A tryptophan is the most distinctive residue of this target site: a broad, flat, mostly nonpolar side chain that directly follows four acidic residues in a row. The target is a DUF4240 domain-containing protein, and the chain modelled here, which may be only one domain of it, reads: MWQLVEEAAAGAAGVEEQAKRLTELLTARTPEEVVEFARLFDEQLARANRWDLWAAAYVALGGCSDDGFDYFRSWLISLGRKAFEVALADPDALAGLGYDDEDFGDGEWLLHAAGHAYEQLTGQALPPTQTRPADTSGEPFDEDDWDGLVEQFPRLAARFDLS

That tryptophan is W146, and the acidic run before it is D142 to D145. The binder is a nanobody, a single antibody domain that usually meets its target through three loops, CDR1, CDR2 and CDR3. The starting sequence was: DVQLVESGGGLVQPGGSLRLSCAYSGSGLYFRSVDWYRQAPGKERELVAGIRFRQGGKADSTNYADSVKGRFTISRDSAKNTVYLQMNSLKPEDTAVYYCNAQVRRGGKLYDYWGQGTQVTVSS

Structure prediction before any mutation:
């Protein structure tokens, strides 16, 4: 999984171009390999399904809906394995990573790459890898306590000029 | 870009029912709430009902103006990005243009966005 994500990122102008390249790489694989890629991708999305990461995305984006958090987690994967693991270890450390601010959390296109490739290969929708969504782990944050959230993520607040 | 499109207004007899829809768009944006307002001829715009969006599958919270409690129900279908106002036991006093309002957090601030409105007329 990570090899293909990182290969698709090489020379890409942003996540949209990376997603198109990833779809192309996956279309060169068997349908079974695409299904396995999607399973591994979903495992990484599940690892990042945490309230502390959602709070960091909420601060950096100035608000982050359920859909916005899906896009943000996909975007974390788009940055590659090293960057992904940095964010999981310390969400505020995202402020130190080398992405364009305009691209932050903008991972929607990448979510669909395996589905597009599978449909091109088989004419069918990609089978679901899980039967139900897992609950977000950790302690929910107060969506109305903007000032408290900004204080919790001082490096992100500084990078996105929030204080 | 945030867009709000109301539908479902019309002419109805007293005691009748209507269901208004507010389709909202703005991929990935944080919608704090979607509210229904109304404005009758010669009157100021007033809140009718509101729904506060909750994250992570938590139950949304709702509030109602006293004049509509027990008759109107606000609900959300998040899969369709739509908020509904079910209006039962309609009275001539409910005649107004109904507006959808969304509060969206951007850069730490809440901004109001308004739809164009839909006419509801309750008349014999």
């Amino acid at each position: 999984m990570w090899q293909l994500v990182e290969e698709a990122a090489a020379g890409a102008a942003g996540v949209e171009e990376q997603a198109k390249r990833l779809t192309e790489l996956l279309t060169a694989r068997t349908p079974e390999e695409v299904v396995e890629f999607a399973r591994l991708f979903d495992e990484q999305l599940a690892r990042a399904n945490r309230w502390d990461l959602w709070a960091a995305a909420y601060v950096a984006l100035g608000g982050c809906s359920d859909d916005g958090f899906d896009y943000f987690r996909s975007w974390l994967i788009s940055l590659g394995r090293k960057a992904f693991e940095v964010a999981l270890a310390d969400p505020d450390a995202l402020a130190g990573l080398g992405y364009d601010d305009e691209d932050f959390g903008d991972g929607e296109w990448l979510l669909h790459a395996a589905g597009h490739a599978y449909e091109q290969l088989t004419g069918q929708a990609l089978p679901p890898t899980q039967t139900r969504p897992a609950d977000t782990s950790g302690e929910p944050f107060d969506e109305d306590d903007w000032d408290g959230l900004v204080e919790q993520f001082p490096r992100l607040a500084a990078r996105f000029d929030l204080s | 870009d945030v867009q709000l499109v109301e539908s479902g207004g019309g002419l109805v007899q007293p005691g009748g029912s209507l269901r208004l829809s507010c389709a909202y768009s703005g991929s990935g944006l944080y919608f704090r709430s979607v509210d229904w307002y109304r404005q009758a001829p010669g009157k100021e715009r007033e809140l009718v009902a509101g729904i506060r969006f909750r994250q992570g599958g938590k139950a949304d919270s709702t509030n109602y103006a006293d004049s509509v409690k027990g008759r109107f129900t606000i609900s959300r279908d998040s899969a369709k990005n739509t908020v509904y106002l079910q209006m039962n036991s309609l009275k001539p006093e409910d005649t107004a243009v109904y507006y959808c309002n969304a509060q969206v957090r951007r850069g730490g601030k809440l901004y109001d966005y308004w739809g164009q409105g839909t006419q509801v007329t309750v008349s014999s």

Residues are numbered sequentially along each chain as shown, not by an antibody scheme. Structures and outcomes alike are computed, not measured: each verdict on binding comes from how a structure prediction model scored the interface. Each trial changed the best design so far, called the reference. At the outset the model could not place the starting nanobody on the target dependably, so the first comparisons have no trustworthy contacts to lean on.

Trial 1 made the mutation Q55G in CDR2, and the calculation disfavored it. The change swapped a polar side chain for none at all. Neither version was placed reliably, so no contact can account for the drop. The reference remained the starting design.

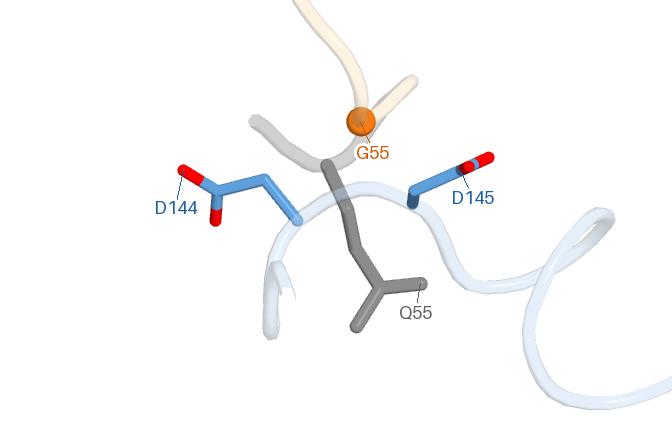
Q55G in close-up, with the old side chain in gray, the new residue in orange and the target's D144 and D145 in blue; the old binder is laid onto the new pose. Only one of the repeated predictions is pictured each time, with dashes for its possible hydrogen bonds; the description keeps to bonds found in a majority of the models.

Trial 2 combined Y30F in CDR1 with G56A in CDR2. The pair ranked lower than the reference. Y30F removed a hydroxyl while keeping an aromatic ring, and G56A added a single methyl group. With no dependable placement before or after, the loss cannot be assigned to either mutation, and the reference stayed unchanged.

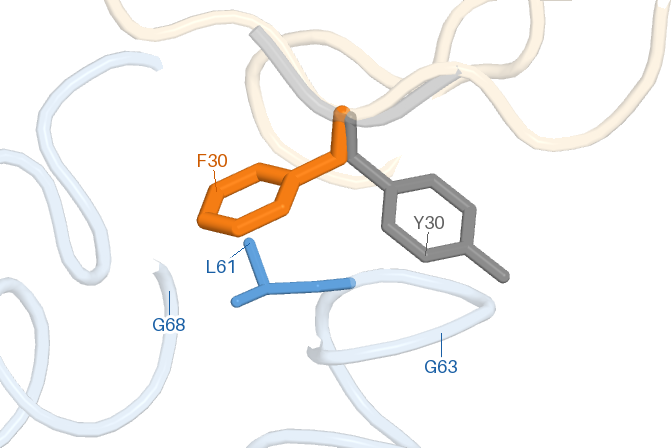
Y30F in close-up, with the target's L61, G63 and G68 drawn and the old binder laid onto the new pose.

Trial 3 was R52F, in CDR2, and it was predicted to bind worse. An arginine with a positive charge gave way to a nonpolar aromatic ring. Losing a positive charge could plausibly hurt beside so acidic a stretch of target, but no reliable contacts were available to test that idea. The starting design was kept.

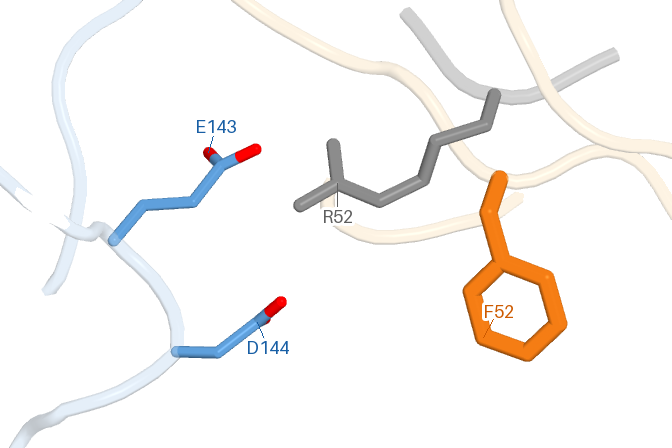
R52F in close-up, with the target's E143 and D144 drawn.

Trial 4 turned to CDR3 with G107V, which underperformed the reference in silico. Valine put a branched, nonpolar side chain where glycine has none. The added bulk may have been unwelcome, though the uncertain placement leaves that open. The mutation was not carried forward.

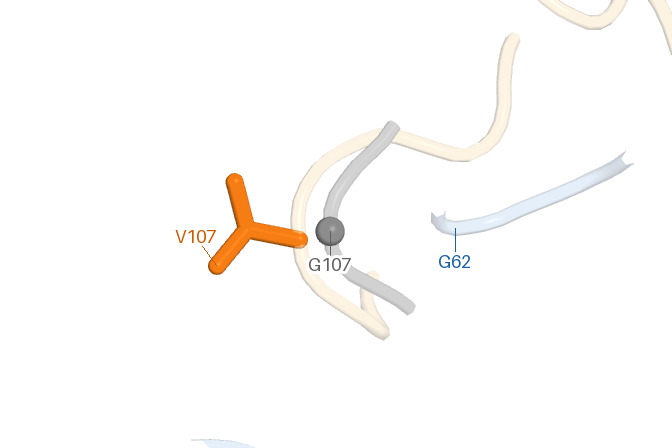
G107V in close-up, with the target's G62 drawn.

Trial 5 tried G107P at the same position, and it too was predicted to impair binding. Proline is compact, but it is still larger than glycine and makes the backbone more rigid. Again there was no trusted contact to explain the result, and the reference did not move.

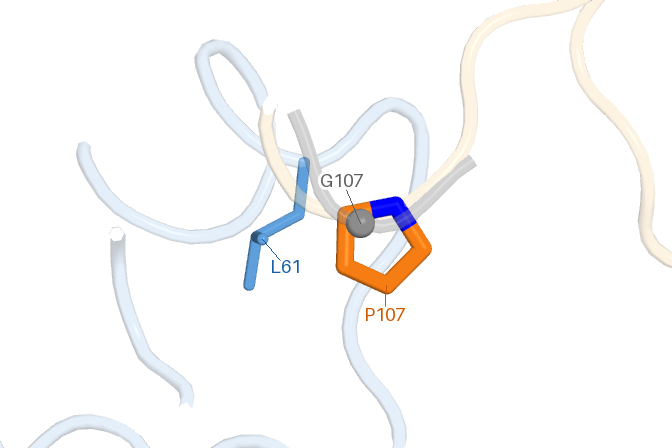
G107P in close-up, with the target's L61 drawn and the old binder laid onto the new pose.

Trial 6 moved one residue along CDR3 with G108P. This mutation ranked higher than the starting design and became the new reference. The model now gave position 108 a definite contact, with the proline resting against the target's W146. Proline offers the tryptophan a nonpolar surface that glycine lacks, which may be part of the gain.

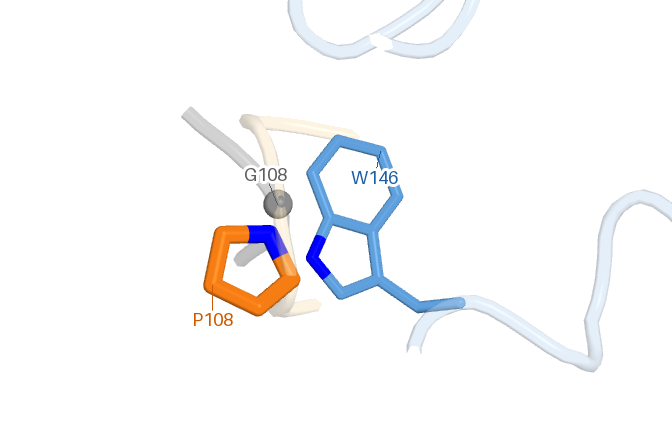
G108P in close-up, with the target's W146 drawn.

Trial 7 joined R52H in CDR2 to G107Y in CDR3, and the calculation strongly disfavored the pair. In the reference, R52 formed salt bridges with the target's E143 and D144, while G107 shared a backbone-to-backbone hydrogen bond with its G62. With both mutations, the dependable placement was gone. Weaker positive charge at 52 and a bulky ring at 107 could each have contributed, but the trial cannot separate them. P108 stayed in the reference, without either change.

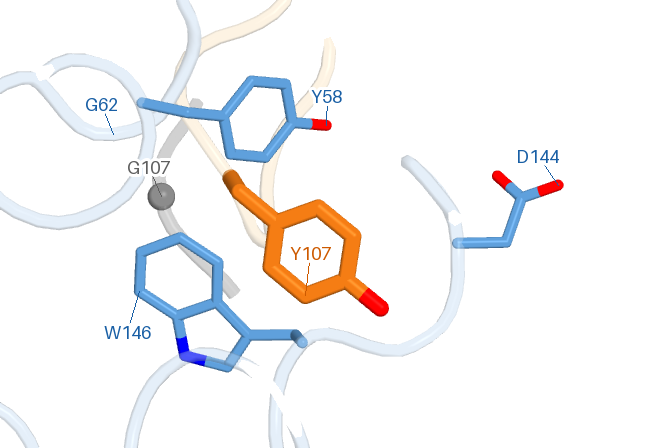
G107Y in close-up, with the target's Y58, G62, D144 and W146 drawn.

Trial 8 was Y30W in CDR1, and it outperformed the reference in silico, so W30 was carried forward. The tyrosine had lain against the target's Y58, G63, C64, S65 and E143, with a hydrogen bond to E143. Tryptophan gave up that hydrogen bond and the contact with C64 but kept the others. Nearby, G28 gained backbone hydrogen bonds to S65, and R32 settled against D144. The larger aromatic surface may have outweighed the lost polar contact.

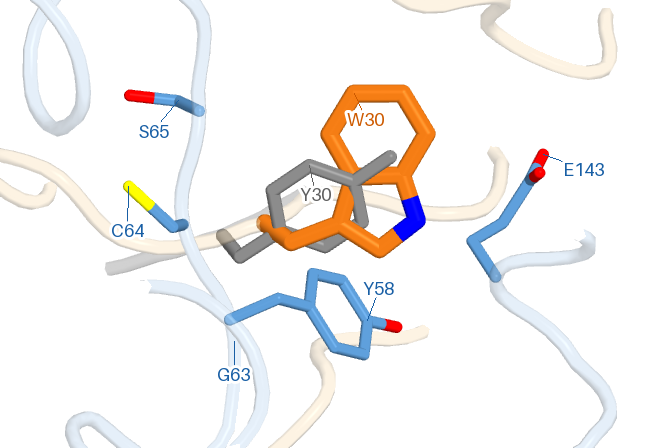
Y30W in close-up, with the target's Y58, G63, C64, S65 and E143 drawn.

Trial 9 replaced a CDR2 phenylalanine with glycine, F53G, and was predicted to bind much worse. Yet F53 had only grazed the target's E143, so its direct contact does not explain so large a fall. The variant also lost its dependable placement. Whatever F53 contributes, the interface contacts do not reveal it, and it stayed in the reference.

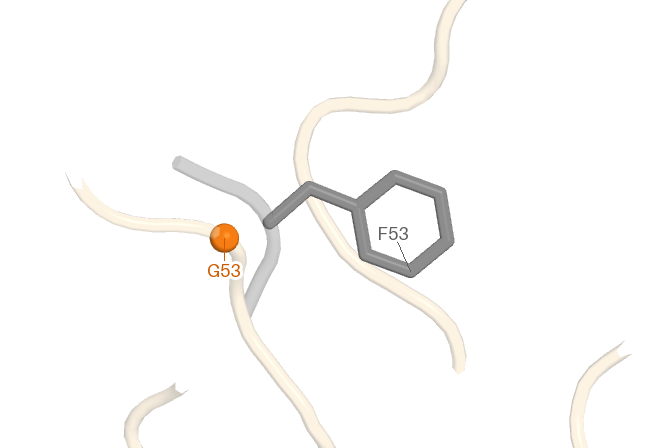
F53G in close-up, with the variant laid onto the earlier design's pose and no target residue close enough to be drawn.

Trial 10 paired G28R in CDR1 with Q55L in CDR2. The calculation favored the double mutant, and both mutations entered the reference. R28 kept the backbone hydrogen bonds to the target's S65, lay against Y71 and formed salt bridges with D106 and E108. At 55, glutamine had touched W51, W54 and F141 and its side chain had bonded to the backbone of C64. Leucine lost that bond but held the three aromatic contacts and added S65 and E143. A nonpolar side chain suits the aromatic surroundings, and a positive one suits the acids, but the trial does not show which mutation mattered.

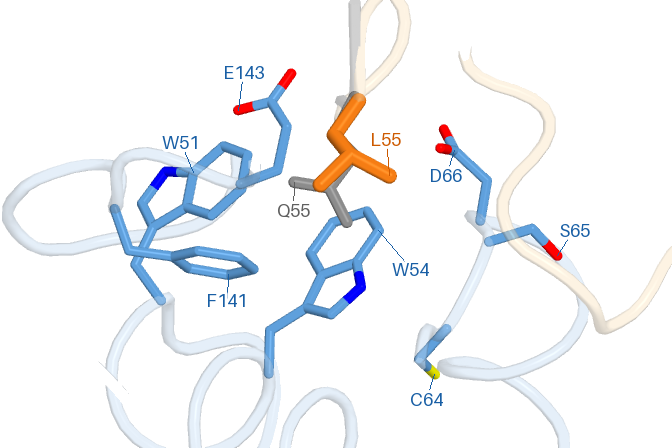
Q55L in close-up, with the target's W51, W54, C64, S65, D66, F141 and E143 drawn.

Trial 11 tested R32Y in CDR1, which ranked lower than the reference. R32 had formed a salt bridge with the target's D144, whereas the tyrosine only just reached that residue. R52 picked up a salt bridge with E143, but this did not rescue the score. Loss of the positive charge facing D144 is a reasonable explanation, and R32 was retained.

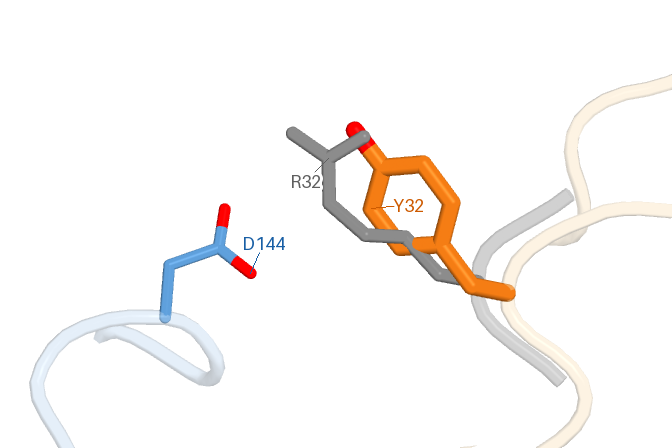
R32Y in close-up, with the target's D144 drawn.

Trial 12 shortened the new leucine with L55V, and the calculation called it about even with the reference. Valine still covered the target's W51, W54, F141 and E143, losing only S65, while R28 gained a contact with G68. The two side chains are similarly nonpolar, which may be why the smaller one served nearly as well. With no clear gain, L55 stayed.

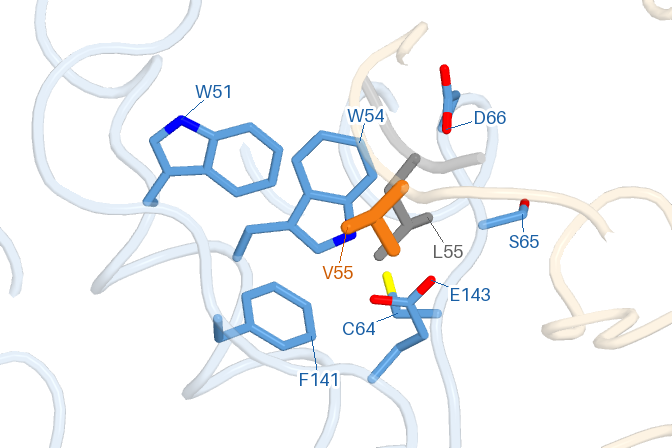
L55V in close-up, with the target's W51, W54, C64, S65, D66, F141 and E143 drawn.

Trial 13 returned to CDR3 with P108V, and this was predicted to impair binding severely. Valine still rested against the target's W146, just as proline had. Nonpolar contact with the tryptophan is therefore not enough to explain what proline does here, and the listed contacts offer no other reason. P108 was kept.

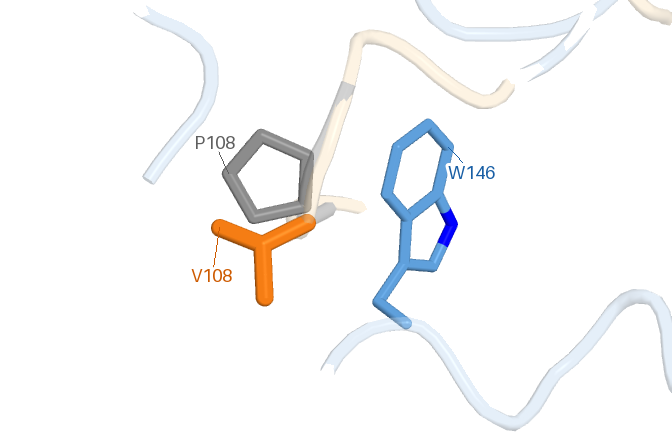
P108V in close-up, with the target's W146 drawn.

Trial 14 introduced G57E in CDR2. It was predicted to improve binding and became the reference. On its face this is surprising: E57 sat against the target's D135, which carries the same negative charge, and the backbone hydrogen bond from position 57 to D66 disappeared. Elsewhere, however, R54 gained salt bridges with E143 and D144, and the backbone of L55 gained a hydrogen bond to E143. Those new contacts may have more than paid for the repulsion.

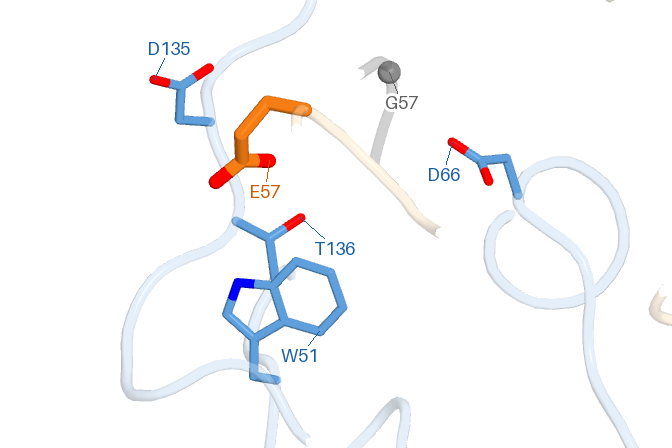
G57E in close-up, with the target's W51, D66, D135 and T136 drawn.

Trial 15 was R28H in CDR1, and the calculation found little to separate it from the reference. Histidine kept the backbone hydrogen bonds to the target's S65 and the contact with Y71, but not the salt bridges with D106 and E108. In CDR3, P108 also lost its contacts with L162 and S163. The full positive charge at 28 therefore seems to add little to the score. R28 remained.

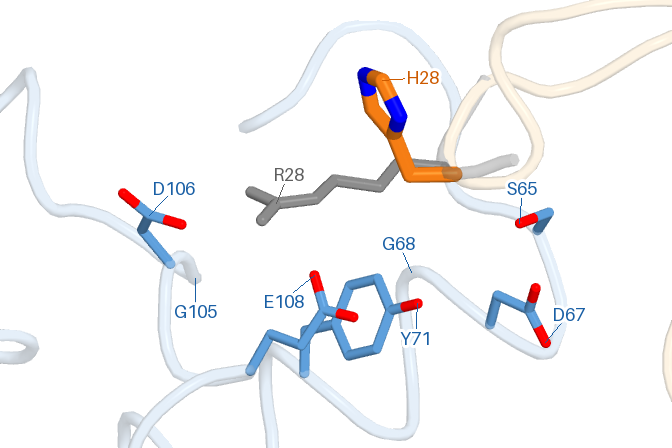
R28H in close-up, with the target's S65, D67, G68, Y71, G105, D106 and E108 drawn.

Trial 16 repeated R52F, this time against a reference with a well-defined placement, and it was again predicted to bind worse. R52 had held a salt bridge with the target's D144, while the phenylalanine found no lasting partner on the target. A nonpolar ring cannot replace a positive charge opposite an acid, which probably accounts for the loss. The arginine stayed.

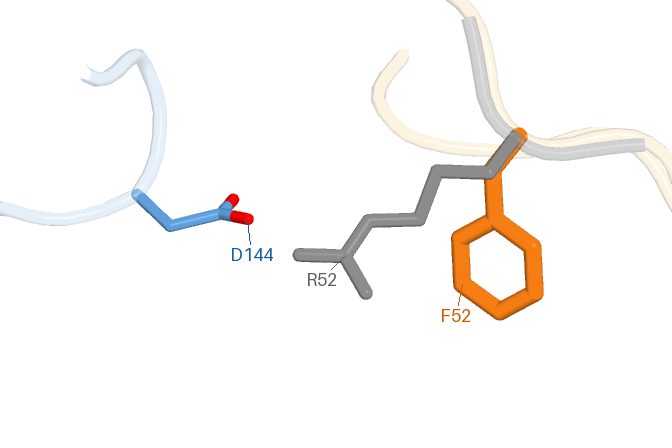
R52F in close-up on the later reference, with the target's D144 drawn.

Trial 17 set threonine at position 28 with R28T, and it scored on a par with the reference. The backbone hydrogen bonds to the target's S65 survived, as did the contact with Y71, and G68 was touched as well. The salt bridges with D106 and E108 were gone, and R54 lost its own with D144. The shared backbone bonds may matter more here than the side chain's charge. The reference kept R28.

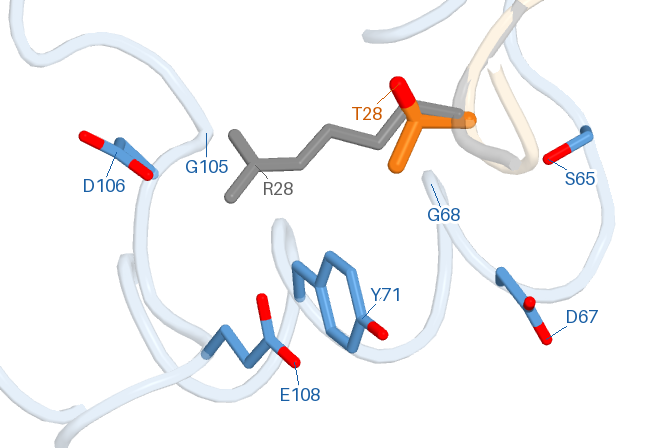
R28T in close-up, with the target's S65, D67, G68, Y71, G105, D106 and E108 drawn.

Trial 18 placed an acid in CDR3 with G107D, and the calculation disfavored it heavily. G107 had shared its backbone-to-backbone hydrogen bond with the target's G62. Aspartate lost that bond and merely brushed G62 and L162, while neighboring P108 let go of L162 and S163. A larger, charged side chain probably disturbed a tight spot, and G107 stayed.

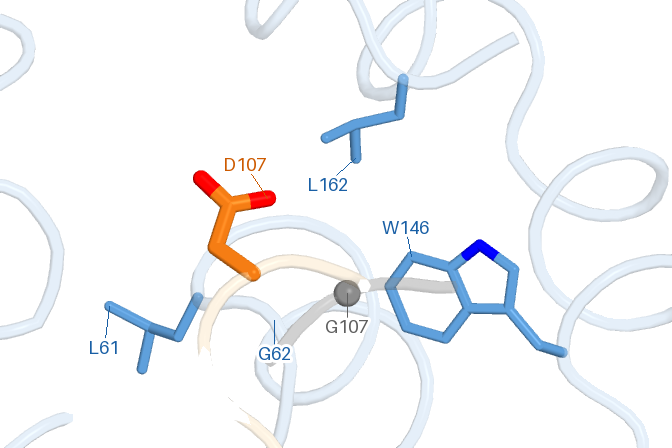
G107D in close-up, with the target's L61, G62, W146 and L162 drawn.

The best design overall was thus the one set in trial 14, carrying G28R, Y30W, Q55L, G57E and G108P: DVQLVESGGGLVQPGGSLRLSCAYSGSRLWFRSVDWYRQAPGKERELVAGIRFRLGEKADSTNYADSVKGRFTISRDSAKNTVYLQMNSLKPEDTAVYYCNAQVRRGPKLYDYWGQGTQVTVSS

It ranked far above the starting nanobody, and the model placed it on the target with confidence. Whether it truly binds is unknown.

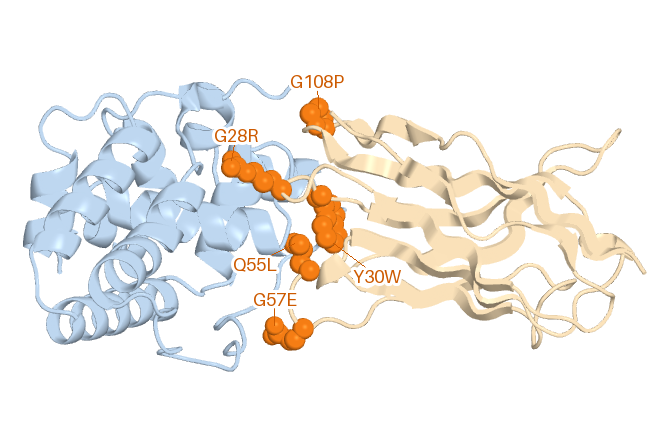
The whole final complex, with the target in pale blue, the binder in pale orange and the side chains that differ from the start as orange spheres.

What the predictions favor on this target is a binder that pairs positive charge with nonpolar surface. The positive side chains belong opposite the target's E143 and D144. R32 and R52 in the binder do this work, and replacing either with an uncharged aromatic lowered the predicted binding. R54 and K58 also form salt bridges there in the final model, and R105 contacts the target's Y58 and W146, but none of these three was mutated.

The nonpolar contacts are carried mainly by positions 30, 55 and 108. Position 30 favors a large aromatic: tryptophan ranked above tyrosine, while phenylalanine was tried only alongside G56A. Position 55 sits among W51, W54 and F141 and accepts leucine or valine about equally. Glycine there did worse than glutamine, and leucine's advantage over glutamine is less certain because it arrived together with G28R. Position 108 favors proline over both glycine and valine, for reasons that go beyond touching W146.

Position 28 is forgiving: arginine, histidine and threonine scored alike, all keeping the backbone bonds to S65. Glutamate at 57 is favored over glycine, but its closeness to D135 makes it a poor basis for a general rule about adding acids.

The predictions also suggest what to avoid. Position 107 is best left as glycine, since valine, proline and aspartate all lowered the ranking, as did tyrosine in combination with R52H. F53 is best not cut back to glycine, even though its contacts do not show why. Above all, a contact that survives a mutation does not guarantee that the predicted binding survives with it.